A minibinder against the DNA repair protein RecO

Target, RecO from Elusimicrobiota: MYYQIKALVLNSSQSSESDKHVTLYTYQWGKVKAVVPSAKKIAAKLNAATEPLTESELMVFQNHQSVRPKVTGAQIINNNSKIKTDFKRNLYALYACEVCDKLAPFNFENSDKYELLARVWEVLADCKFPQRAVVAFVLRFLKLSGYGFADYLKNNASLDKNTELLIRKLSNCRGEDVDNIGDIDDNKIWLYVETYLTNYVKRPSVGVFLKKINLT

Starting binder, 92 residues: DDDDDDDDDDDDDDDDDDDDDDDEDDKRALIRFVRSYTSVFNILMRRGPMSPEQRRILKIILEVLAEMLEDYDDEEARPLRKQLRKLLRRLR

In silico complex, binder last:
Amino acid sequence: MYYQIKALVLNSSQSSESDKHVTLYTYQWGKVKAVVPSAKKIAAKLNAATEPLTESELMVFQNHQSVRPKVTGAQIINNNSKIKTDFKRNLYALYACEVCDKLAPFNFENSDKYELLARVWEVLADCKFPQRAVVAFVLRFLKLSGYGFADYLKNNASLDKNTELLIRKLSNCRGEDVDNIGDIDDNKIWLYVETYLTNYVKRPSVGVFLKKINLT
Amino acid sequence: DDDDDDDDDDDDDDDDDDDDDDDEDDKRALIRFVRSYTSVFNILMRRGPMSPEQRRILKIILEVLAEMLEDYDDEEARPLRKQLRKLLRRLR
Repeated sequence: MYYQIKALVLNSSQSSESDKHVTLYTYQWGKVKAVVPSAKKIAAKLNAATEPLTESELMVFQNHQSVRPKVTGAQIINNNSKIKTDFKRNLYALYACEVCDKLAPFNFENSDKYELLARVWEVLADCKFPQRAVVAFVLRFLKLSGYGFADYLKNNASLDKNTELLIRKLSNCRGEDVDNIGDIDDNKIWLYVETYLTNYVKRPSVGVFLKKINLT
Repeated sequence: DDDDDDDDDDDDDDDDDDDDDDDEDDKRALIRFVRSYTSVFNILMRRGPMSPEQRRILKIILEVLAEMLEDYDDEEARPLRKQLRKLLRRLR
């Protein structure tokens, strides 16, 4: 059967001479792994539309016997070129991709998670404080995954009152509004939120590069 | 249209390598990042000159990737190390 889906490309992998495999967060089906064929004359168009950090409308073929849908057509909805060409913002966007990939179950539809991830990519293109935008994304994605702030307090009773209020404010803040919060200790908040995230998932590997860039 | 190879790999391998595969998982993630960033670099070079700040950040990223790849000397890592060194020379 052929299906038309909206997809956010989280990552890709390809060994030499083989088809490309992509992890997608899809509007209709949640997280899905798909195959992008390399041997067809439309392969260049399919490769461009399935590049990480791209939002695309995909035509996929799947039958009951196949584990993974096969991409047969694509149209780019949003290339997100601004975050692809700014290397620091690119890393923050890839961090959000890893969080989504680690937290989201396969084949579990959640349009709120889809819209949140698409939105943070748009916010990261132009926002004043990209670190803070990712913090807000992580808190809201955890909340949509059932790990809201009440569970955070249960797991971290020693949190000071000012930090608690900031985290609560960020967890309810829309991504485009994070620049309006004013001056806060973004590094302190990042440390708390990343530590909280590691109660549920392995620390995102992109964090290594963010740390090294900030130290050098 | 689908191959039976996917059924052989996906279900059984989740549990068997957790204790010993930290270095192999790190290598695989590293190779994915190297391939991703060389692709981004090629896109940017087609678009024209970078700002001095973007050039500096990209140089740091490529230097970190090259350092991390030095721990590996196999047929996957060796050509990527050469490619990264070549790209770093173009950024000087």

The site is a largely helical surface where target Phe87, Leu91, Val206, Phe209 and Ile213 form a hydrophobic patch. Binder helices 2 and 3 cover it, while Asp10, in the binder's acidic first helix, forms a salt bridge with target Arg68. All structures and binding effects here are computed, not measured.

Trial 1 is D7A/R56Q/I61Q/L65Y. In the starting binder, the first parent, Ile61 touches target Phe87 and Leu91, and Leu65 touches target Phe209; Asp7 and Arg56 have no steady contact. The variant is predicted to bind far less tightly and has no reliable pose. Polar groups entering the hydrophobic patch are a likely cause, though no change is isolated.

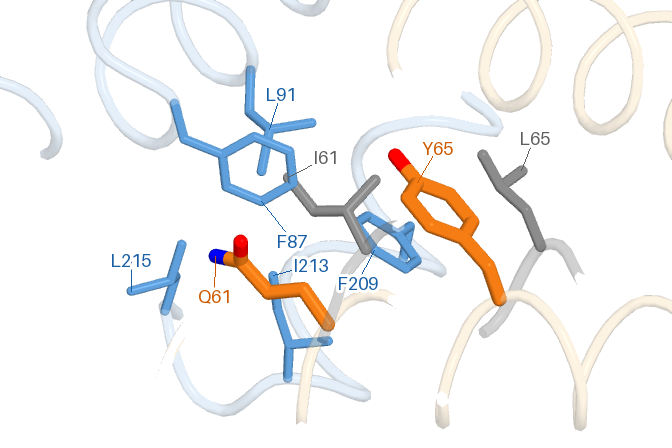
I61Q/L65Y near target Phe87, Leu91 and Phe209, with old side chains gray, new ones orange and target residues blue. Throughout, dashed lines are the polar contacts of just the one model drawn; the text counts only contacts that most of the models share.

Trial 2 is I43V/I60V. Binder Ile43 grazes target Glu51, and Ile60 rests on target Ile213. Against the parent, predicted binding is about a tie. Val43 has no steady contact, but Val60 still reaches target Ile213, suggesting that the removed carbons contribute little.

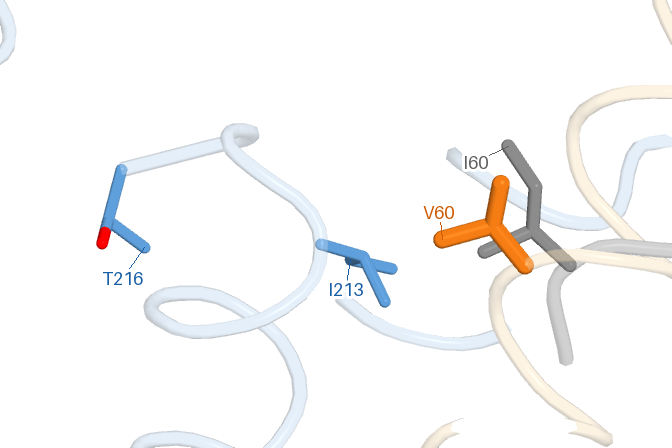
I60V beside target Ile213 and Thr216.

Trial 3 is R47H/V64P. Binder Arg47 brushes target Thr85, and Val64 sits against target Phe209 and Lys212. On this prediction, the pair would make binding far weaker, and no dependable pose emerges. Proline lacks the backbone NH that a helix needs and may disrupt helix 3, although His47 could share the blame.

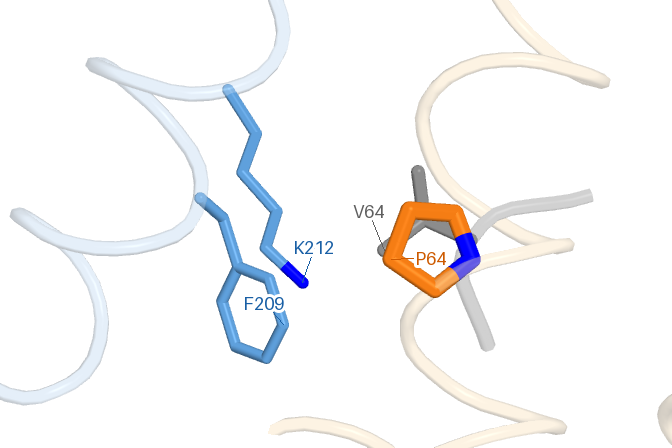
V64P beside target Phe209 and Lys212.

Trial 4 is D1G/A29F, at two binder positions without steady target contact. It is expected to improve binding greatly and becomes the parent. Gly1 stays free, while Phe29 lies against target Ser205 and Val206. The binder shifts, bringing Ile57 to target Ile213 and Val64 to target Val208, and taking Met68 off target Phe209. The ring plausibly extends the hydrophobic face to surface that alanine cannot reach, but it is not tested alone.

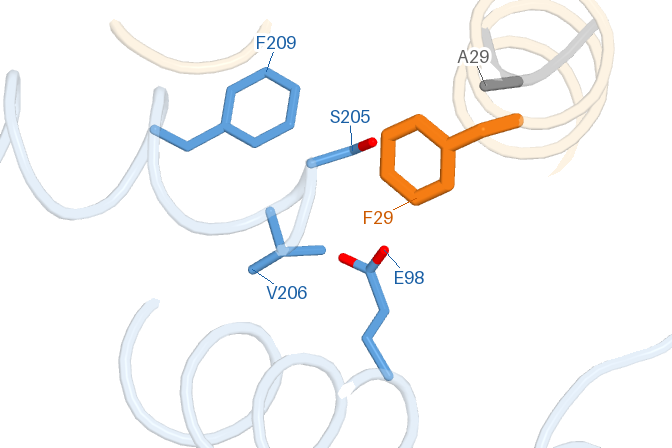
A29F near target Glu98, Ser205, Val206 and Phe209.

Trial 5 is V64L. Binder Val64 now touches target Val208, Phe209 and Lys212. The variant is predicted to bind about as tightly as the parent and is not kept. Leucine holds the first two contacts and loses the lysine, so either aliphatic side chain seems to serve.

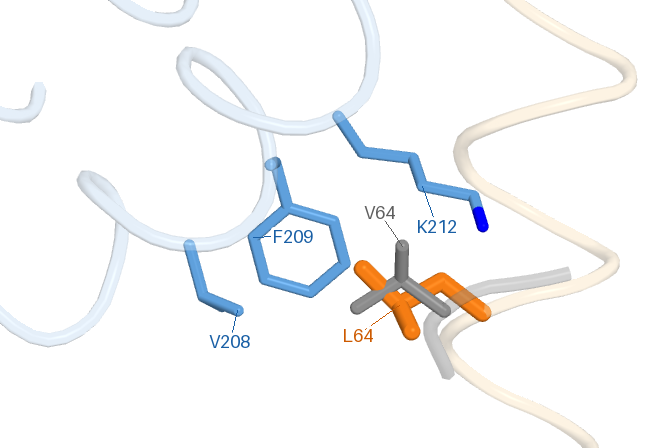
V64L beside target Val208, Phe209 and Lys212.

Trial 6 is Y37F. Binder Tyr37 leans on target Phe87 and hydrogen-bonds to target Asn90. The computed comparison is roughly a tie, and tyrosine stays. Phe37 keeps the ring contact without the hydrogen bond, which may add little because water can satisfy the same groups.

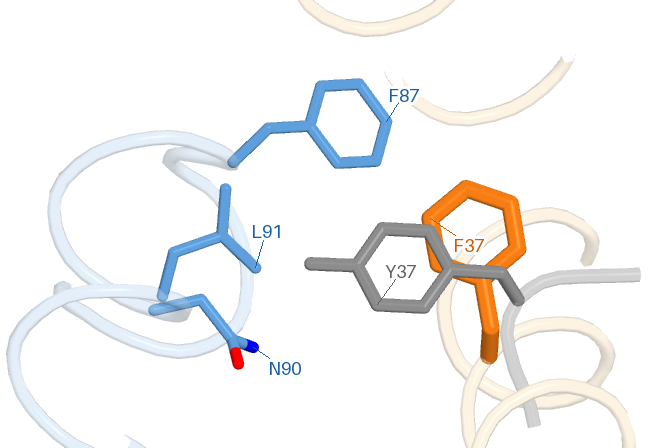
Y37F near target Phe87, Asn90 and Leu91.

Trial 7 is D10L. In this parent, binder Asp10 touches and hydrogen-bonds to target Ser66. As modelled, the change would make binding much weaker. Leu10 meets target Ser66 and Val67, but the pose moves and helix 3 loses contacts with target Val208, Lys212 and Ile213. The polar link to this target loop may help position the whole binder.

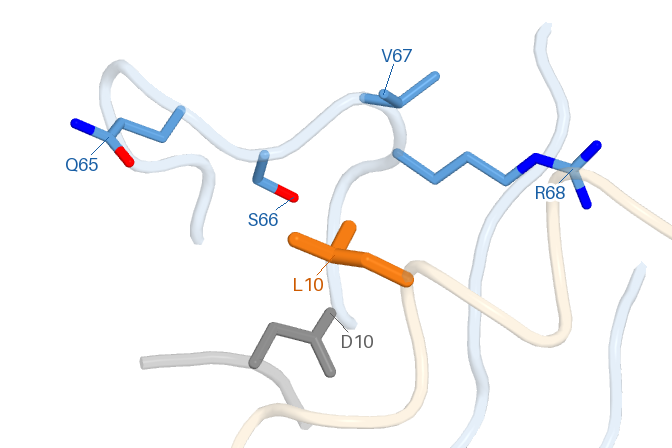
D10L near target Ser66, Val67 and Arg68, with the old binder laid onto the new pose.

Trial 8 is D14E, at a binder loop residue that only skims target Arg68. It is expected to leave binding about as is. Glu14 has no steady contact, and keeping the charge at so peripheral a position probably alters little.

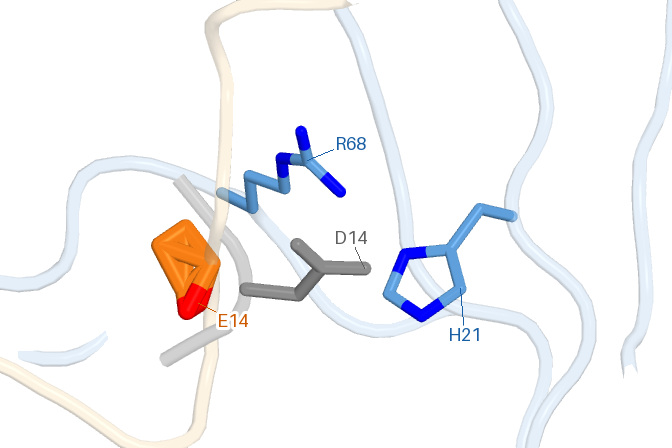
D14E near target His21 and Arg68.

Trial 9 is D8T/I57Y. Binder Asp8 has no steady contact, whereas Ile57 spans target Phe87, Lys88 and Ile213. The variant is predicted to bind far less tightly than the parent. Tyr57 keeps only the lysine, binder Met50 leaves target Phe87, and binder Gln54 leaves target Asp86. The ring may be too bulky here, though its effect is not separated from that of Thr8.

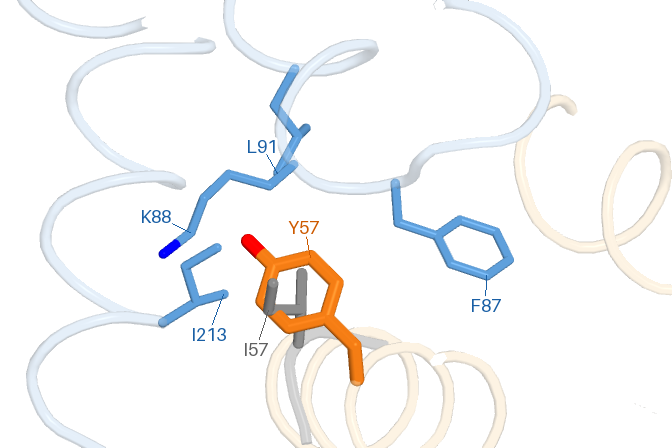
I57Y near target Phe87, Lys88 and Ile213.

Trial 10 is L58W, where binder Leu58 presses on target Phe87. The predicted advantage goes to the parent by a wide margin. Trp58 finds no steady contact, and binder Leu44 and Met50 also lose that target ring. The large indole probably does not fit the cluster around it.

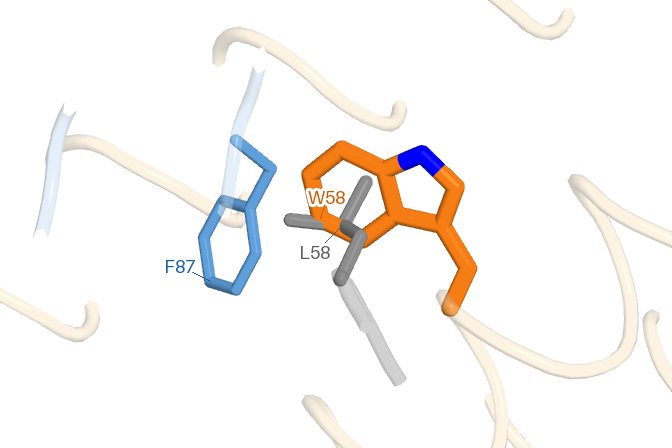
L58W beside target Phe87.

Trial 11 is D13E/R32Q. Binder Asp13 has no steady contact, and Arg32 lightly touches target Asn11, Ser12 and Ser13. On this prediction, the pair would make binding weaker. Gln32 still brushes both serines, while binder Val64 loses target Val208 and Met68 regains target Phe209. These small differences do not clearly explain the result.

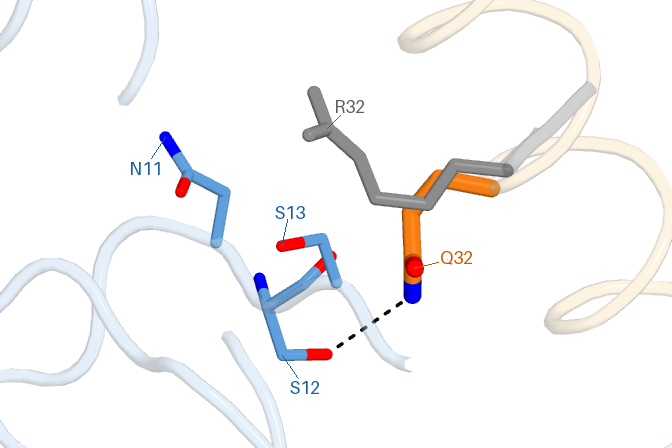
R32Q near target Asn11, Ser12 and Ser13.

Trial 12 is F33V. Binder Phe33, on helix 2, nestles among target Leu91, Leu94, Val206 and Phe209. The change is expected to weaken binding. Val33 holds none of these contacts, presumably because it is too short to bridge the two target helices.

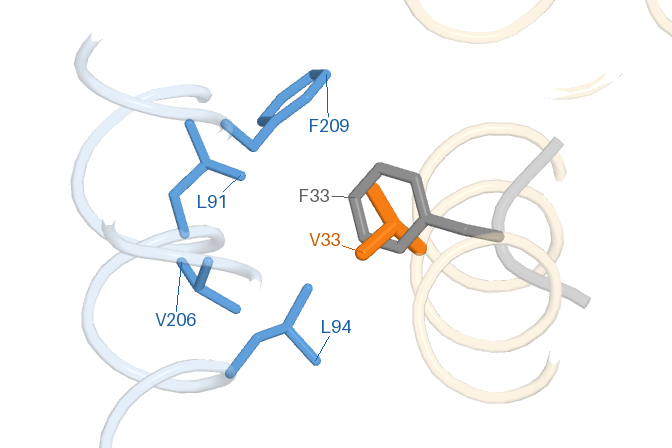
F33V among target Leu91, Leu94, Val206 and Phe209.

Trial 13 is D7S/D22Y. Binder Asp7 has no steady partner, and Asp22 just reaches target Lys202. The variant is predicted to bind less tightly than the parent. The pose shifts, yet contacts at both positions are much as before and offer no explanation. Losing negative charge near basic target residues is one possibility.

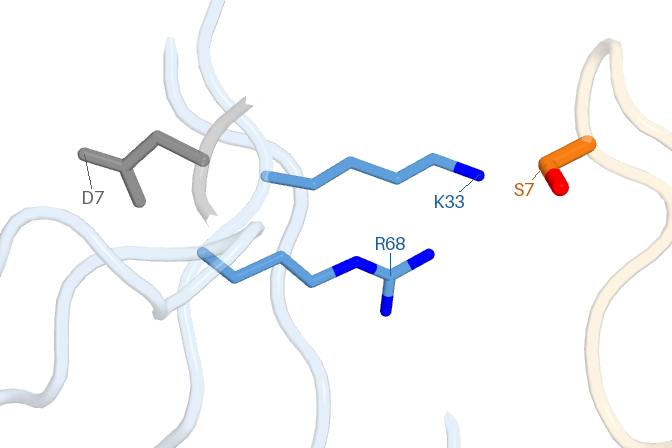
D7S with target Lys33 and Arg68, the old binder laid onto the new pose.

Trial 14 is D18E, at a binder loop position with no steady target contact. Computed binding is about level with the parent's. Glu18 is likewise unengaged and carries the same charge, which probably accounts for the tie.

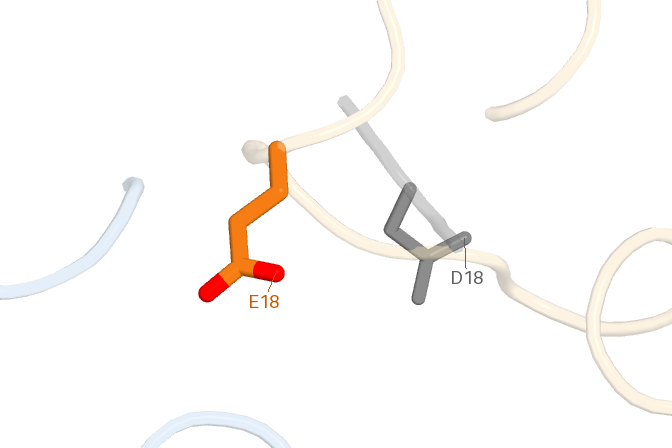
D18E with the old binder laid onto the new pose and no target residue close enough to draw.

Trial 15 is F33Y/I61L. Binder Phe33 touches target Leu91, Leu94, Val206 and Phe209, and Ile61 touches target Leu91 and Phe209. As modelled, the pair would make binding far weaker. Tyr33 hydrogen-bonds to target Asn90 and keeps both leucines but loses target Val206 and Phe209, while Leu61 moves to target Phe87 and Ile213. The added hydroxyl, the altered branching or both may spoil the fit at the center of the patch.

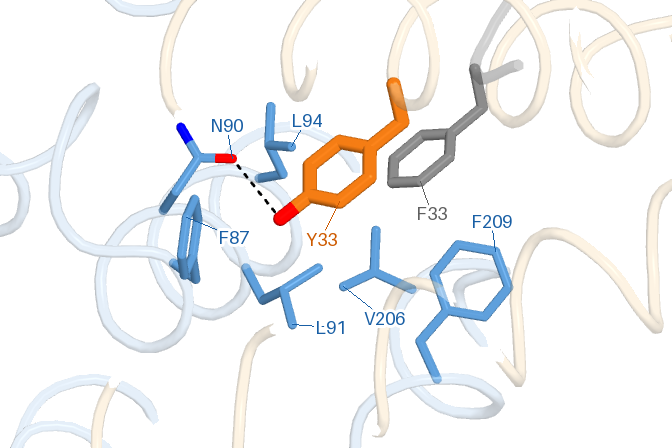
F33Y near target Asn90, Leu91, Leu94, Val206 and Phe209.

Trial 16 is S36H/Q54N/V64L/R85E. Binder Gln54 hydrogen-bonds to target Asp86 and the backbone of target Phe87, and Val64 touches target Val208, Phe209 and Lys212. Binder Ser36 and Arg85 have no steady contact. The set is expected to improve binding and becomes the parent. Asn54 hydrogen-bonds to the backbone of target Thr85 and Phe87, His36 grazes target Asn90, and Glu85 stays free. Binder Leu64 lies on target Val208 and Phe209, and binder Met68 returns to the latter. The shorter amide may suit the target backbone better, but only V64L has been tried alone, and it tied.

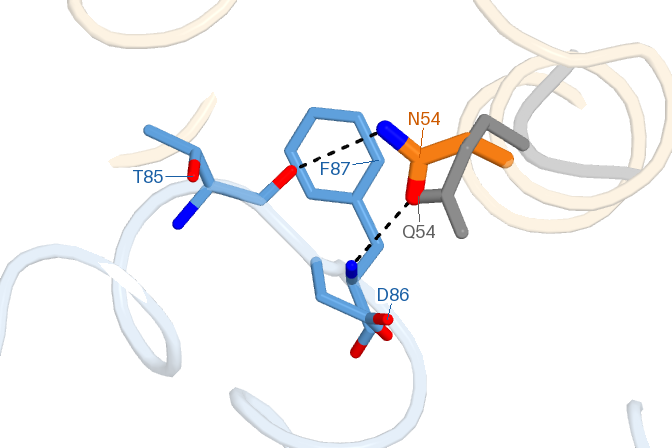
Q54N beside target Thr85, Asp86 and Phe87.

Trial 17 is Y37F on the new parent, whose Tyr37 touches target Phe87 and Asn90 and hydrogen-bonds to the latter. The variant is predicted to bind more tightly and is kept. In a shifted pose, Phe37 touches both residues and adds target Leu91 and Leu94. Since the same change tied in trial 6, the changes from trial 16 probably let the ring settle further into the patch.

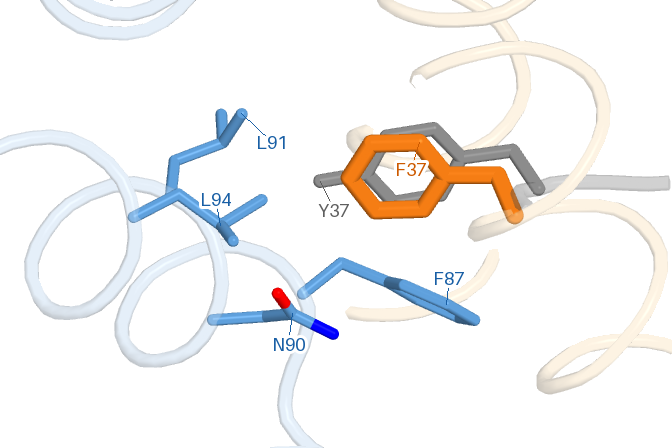
Y37F near target Phe87, Asn90, Leu91 and Leu94.

The best design overall carries D1G/A29F/S36H/Y37F/Q54N/V64L/R85E. It has a confidently modelled interface and is predicted to bind far better than the start.

Final binder: GDDDDDDDDDDDDDDDDDDDDDDEDDKRFLIRFVRHFTSVFNILMRRGPMSPENRRILKIILELLAEMLEDYDDEEARPLRKQLEKLLRRLR

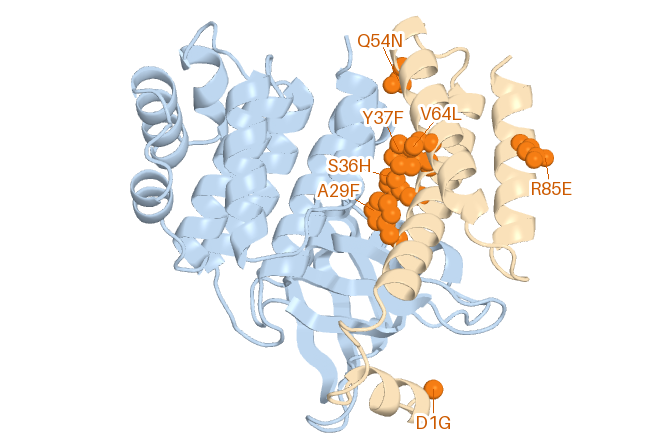
The final complex, with the target pale blue, the binder pale orange and side chains that differ from the start as orange spheres.

The predictions favor a continuous hydrophobic face stretching from target Phe87 to target Phe209. On binder helix 2, that means phenylalanine at 29 and 33, and at 37 once the surrounding residues suit it. Aliphatic side chains at binder 40, 44, 57 and 58 enclose target Phe87, while those at binder 60, 61, 64 and 65 cover the area around target Phe209 and Ile213. Binder 60 and 64 tolerate small differences in size. At the rim, the favored design is polar, with binder Asn54 bonding to the target backbone, His36 facing target Asn90, and aspartates near target Ser66, Arg68 and Lys202. The predictions disfavor tryptophan at binder 58, valine at 33 and leucine at 10. Less certainly, because the changes came in groups, they also argue against tyrosine at 33 or 57, polar groups at 61 or 65, and proline in helix 3.